Researcher: Which surface does this minibinder cover on its target, chicken transthyretin?

Target: APLVSHGSVDSKCPLMVKVLDAVRGSPAANVAVKVFKKAADGTWQDFATGKTTEFGEIHELTTEEQFVEGVYRVEFDTSSYWKGLGLSPFHEYADVVFTANDSGHRHYTIAALLSPFSYSTTAVVSDPQE

Starting binder: SHLTEEEREERIRRIGREFLRELERAKGRDPIAREDYEILKRAARNFNAEDLMIVLIMLMAPYYGAEAAQRLLQN

Modeller: It covers several strands and an adjoining loop, where hydrophobic side chains lie beside polar and charged ones. Every structure and binding effect described here is computed, not measured.

Researcher: Each round mutates the parent sequence, the best design so far. What does F to M at position 47 do?

Modeller: F47, in a binder loop, rests against target L20, G25 and S26. Predicted affinity is higher, so the mutation is kept. Methionine touches the same residues, and its flexible chain may fit there more easily than a ring.

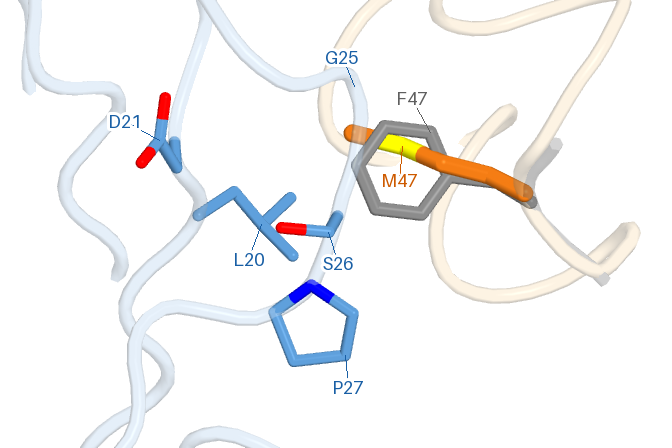
F to M at position 47 near target L20, G25 and S26, with the old side chain gray, the new one orange and target residues blue. Only one of the repeated predictions is pictured each time, with dashes for its possible hydrogen bonds; a bond that most other predictions lack is treated as absent in the text.

Researcher: And L to M at position 59?

Modeller: L59, in binder helix 3, only grazes target L113. Predicted affinity is essentially unchanged, and leucine stays. Methionine finds no lasting contact, suggesting a peripheral position.

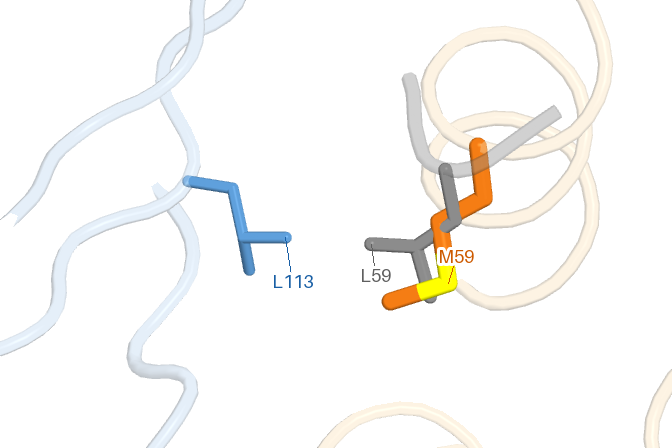
L to M at position 59 near target L113.

Researcher: What about M to I at position 58?

Modeller: M58, also in helix 3, spreads across target A111 to L113 and S120 to T122. The modelled interface improves, and isoleucine joins the parent sequence. It touches just L113 and T122, while binder I57 also reaches T122. A compact, branched side chain may seat the helix better.

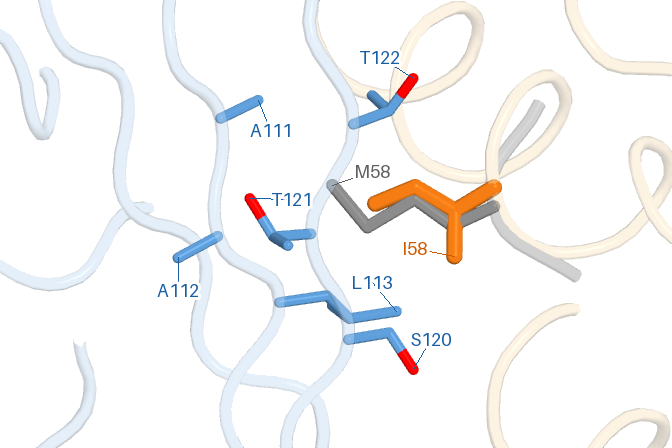
M to I at position 58 near target L113 and T122.

Researcher: Take R to E at position 21, R to K at 45 and E to D at 50 together.

Modeller: These sit in binder helices 1, 2 and 3, none in steady contact with the target. Predicted binding stays about level, and none is kept. The replacements make no steady contact either, while binder R42 and N46 lose hydrogen bonds to the target backbone.

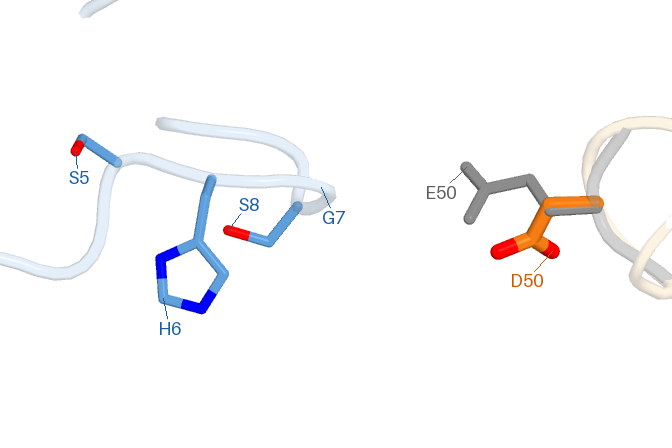
E to D at position 50 near target H6, G7 and S8.

Researcher: What follows from F to Y at position 19, M to L at 47 and Q to M at 74?

Modeller: F19, in helix 1, has no stable target contact, M47 lies on target L20, G25 and S26, and Q74, in helix 4, brushes target V124. Predicted affinity is slightly higher, and all three carry forward. Y19 stays off the target, L47 retains G25 and S26, and M74 settles against V124. That hydrophobic contact may help, but no mutation can be credited alone.

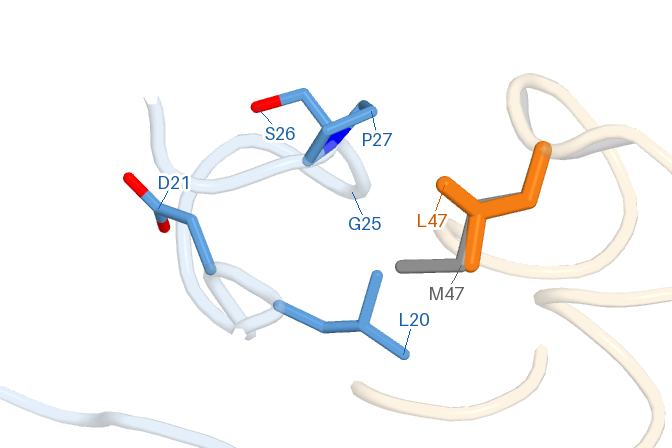
M to L at position 47 near target L20, G25 and S26.

Researcher: How does I to N at position 57 fare?

Modeller: I57 leans from helix 3 onto target T122. The variant is predicted to bind more weakly and is dropped. Asparagine hardly reaches T122, and binder helix 4 loses its contacts with target A123 and V124. Isoleucine's nonpolar bulk probably supports this end of the interface.

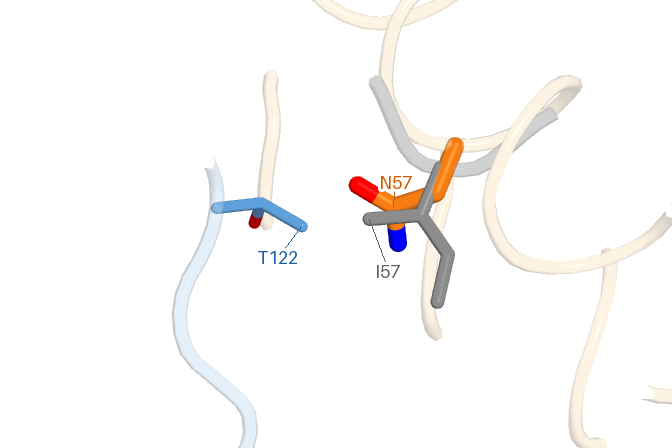
I to N at position 57 near target T122.

Researcher: And D to H at position 51?

Modeller: D51, in helix 3, forms a salt bridge with target K18 and touches L20, close to the target's negatively charged E57. The modelled interface deteriorates, so aspartate stays. Histidine hydrogen-bonds to target E57 and the backbone of target F55, while binder E50 pairs with K18. These apparently cannot replace the original charge pair.

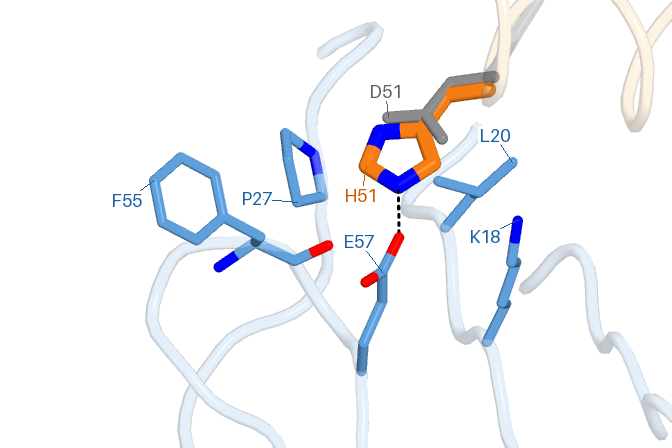
D to H at position 51 near target K18, F55 and E57.

Researcher: What does I to Q at position 58 give?

Modeller: I58 sits against target L113 and T122. Predicted affinity is much lower, and isoleucine remains. Glutamine adds hydrogen bonds to target S120 and the T121 backbone, but they probably fail to repay the cost of burying a polar amide.

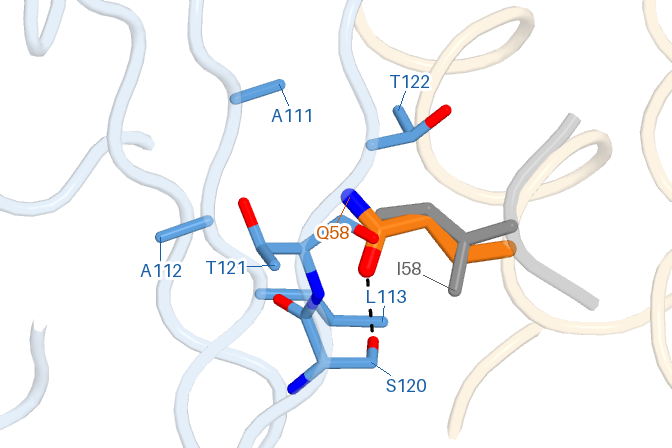
I to Q at position 58 near target L113, S120 and T121.

Researcher: How about R to N at position 42?

Modeller: R42, in helix 2, hydrogen-bonds to the backbone of target A22. There is little change in predicted affinity, so the parent sequence stands. Asparagine bonds to the backbone of target V23 instead, perhaps an even trade.

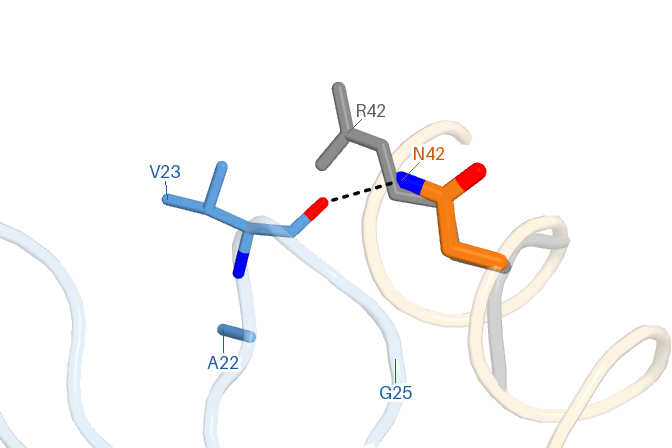
R to N at position 42 near target A22 and V23.

Researcher: And L to F at position 47?

Modeller: L47 covers target G25 and S26. This design is predicted to bind far more weakly and is set aside. The ring also reaches target L20, but binder I39, R42 and N46 lose their contacts with target A22 and R24. Its rigid bulk may displace helix 2.

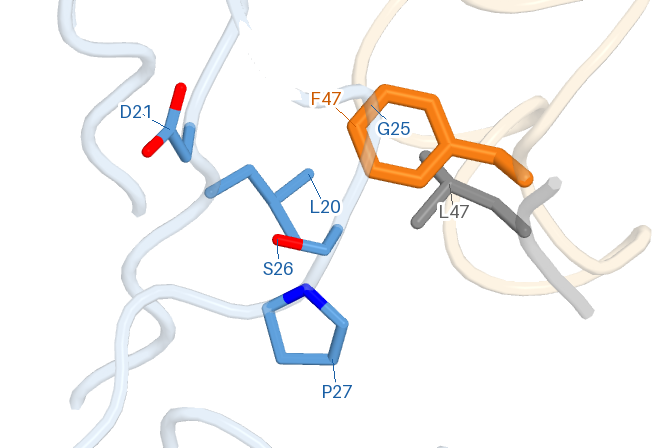
L to F at position 47 near target L20, G25 and S26.

Researcher: What happens with V to F at position 55?

Modeller: Binder V55, in helix 3, meets target L113. The modelled interface deteriorates sharply, and valine stays. Phenylalanine touches both L113 and target L20, so lost contacts do not explain the result, though crowding might.

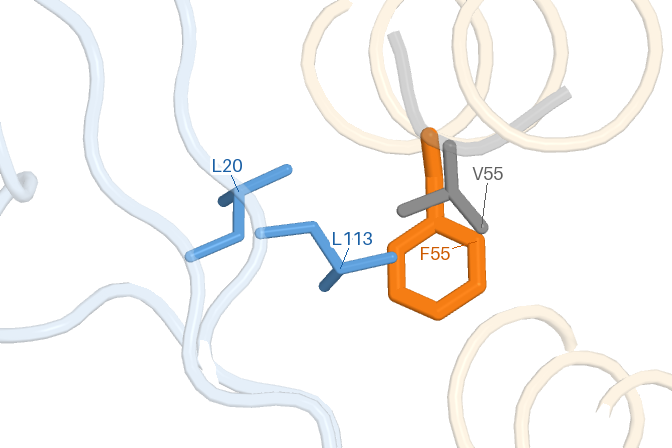
V to F at position 55 near target L20 and L113.

Researcher: Consider E to R at position 9, R to E at 21 and I to M at 58.

Modeller: E9 and R21, in helix 1, lack steady target contacts, while I58 touches target L113 and T122. Predicted affinity is lower, and the set is discarded. R9 skims target L3, E21 stays clear, and M58 regains its broad footprint as binder I57 leaves T122. Methionine is the likely cause, given the earlier single mutation at 58, but this round does not isolate it.

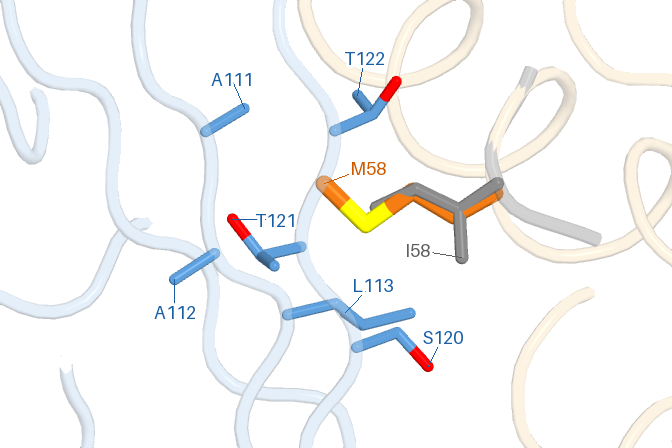
I to M at position 58 near target A111, L113 and T122.

Researcher: What about E to H at position 50?

Modeller: E50 has no steady partner on the target. Binding is predicted to be weaker, so glutamate remains. Histidine touches target G7 and hydrogen-bonds to target S8, gains that leave the decline unexplained.

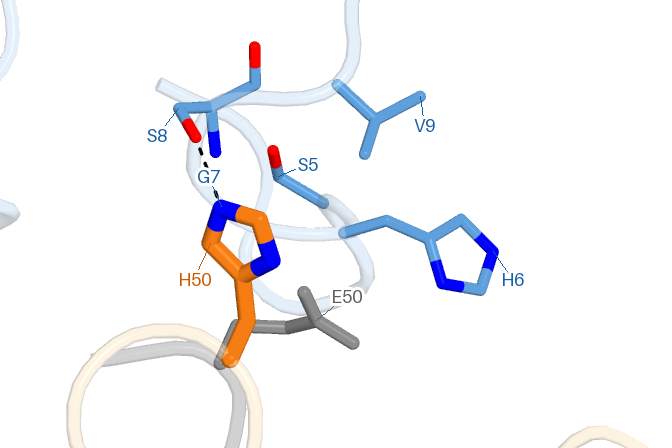
E to H at position 50 near target G7 and S8.

Researcher: And N to T at position 46, L to H at 47 and Q to L at 70?

Modeller: N46, in helix 2, and Q70, in helix 4, hydrogen-bond to the backbones of target R24 and A123 respectively, and L47 lies on target G25 and S26. Predicted affinity is far lower, and none carries forward. T46 bonds to the G25 backbone, H47 keeps leucine's partners, L70 has no lasting contact, and binder M74 leaves target V124. Lost anchoring of helix 4 and a ring at 47 may both contribute.

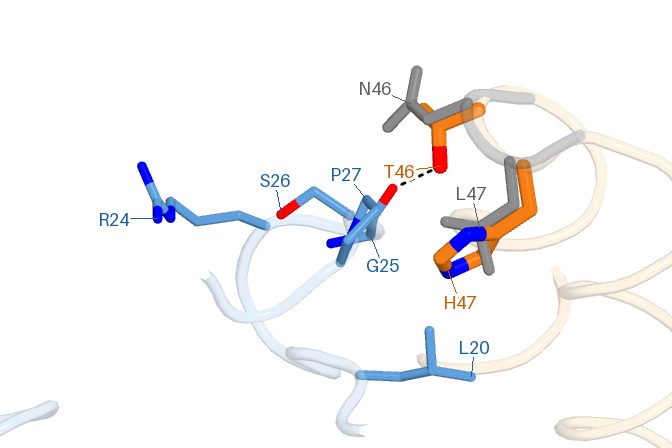
L to H at position 47 and N to T at 46 near target R24, G25 and S26.

Researcher: How does D to T at position 51 fare?

Modeller: D51 touches target L20 and pairs with the charge of target K18. The modelled interface deteriorates greatly, so aspartate is retained. Threonine touches both and hydrogen-bonds to K18, but cannot form a salt bridge. As with histidine, the missing negative charge seems to matter.

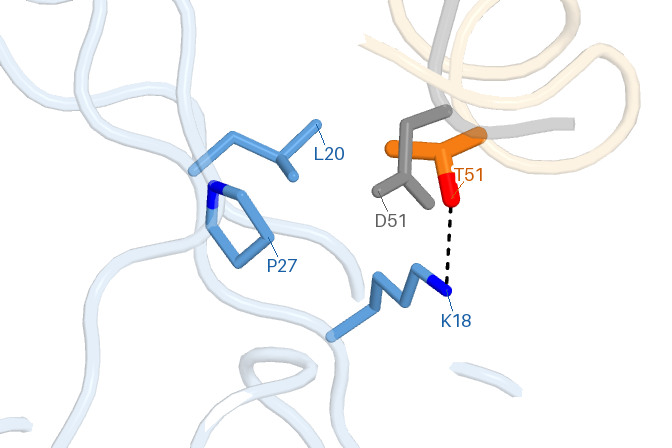
D to T at position 51 near target K18 and L20.

Researcher: Which design is best overall?

Modeller: The one carrying Y19, L47, I58 and M74, predicted to bind far more tightly than the start, with a confidently modelled interface: SHLTEEEREERIRRIGREYLRELERAKGRDPIAREDYEILKRAARNLNAEDLMIVLIILMAPYYGAEAAQRLLMN

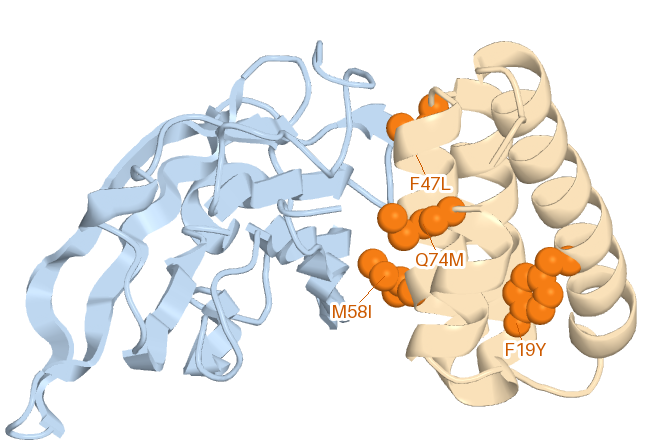
The whole final complex, with the target pale blue, the binder pale orange and side chains that differ from the start as orange spheres.

Researcher: What does this target want from a binder?

Modeller: The predictions favor aspartate at binder position 51, facing target K18, and compact hydrophobic side chains along helix 3, where I54, V55, I57 and I58 cover target L20, A111, L113 and T122. At binder position 47 they favor leucine or methionine over a ring. Around this core, binder I39 and M74 touch target A22 and V124, and binder R42, N46 and Q70 hydrogen-bond to the target backbone. Of these five, only position 42 is varied alone, and it tolerates asparagine.

On the binder, the predictions argue against polar amides at 57 and 58, phenylalanine at 47 or 55, histidine at 50 and losing the charge at 51. Fit appears to count for more than added contacts.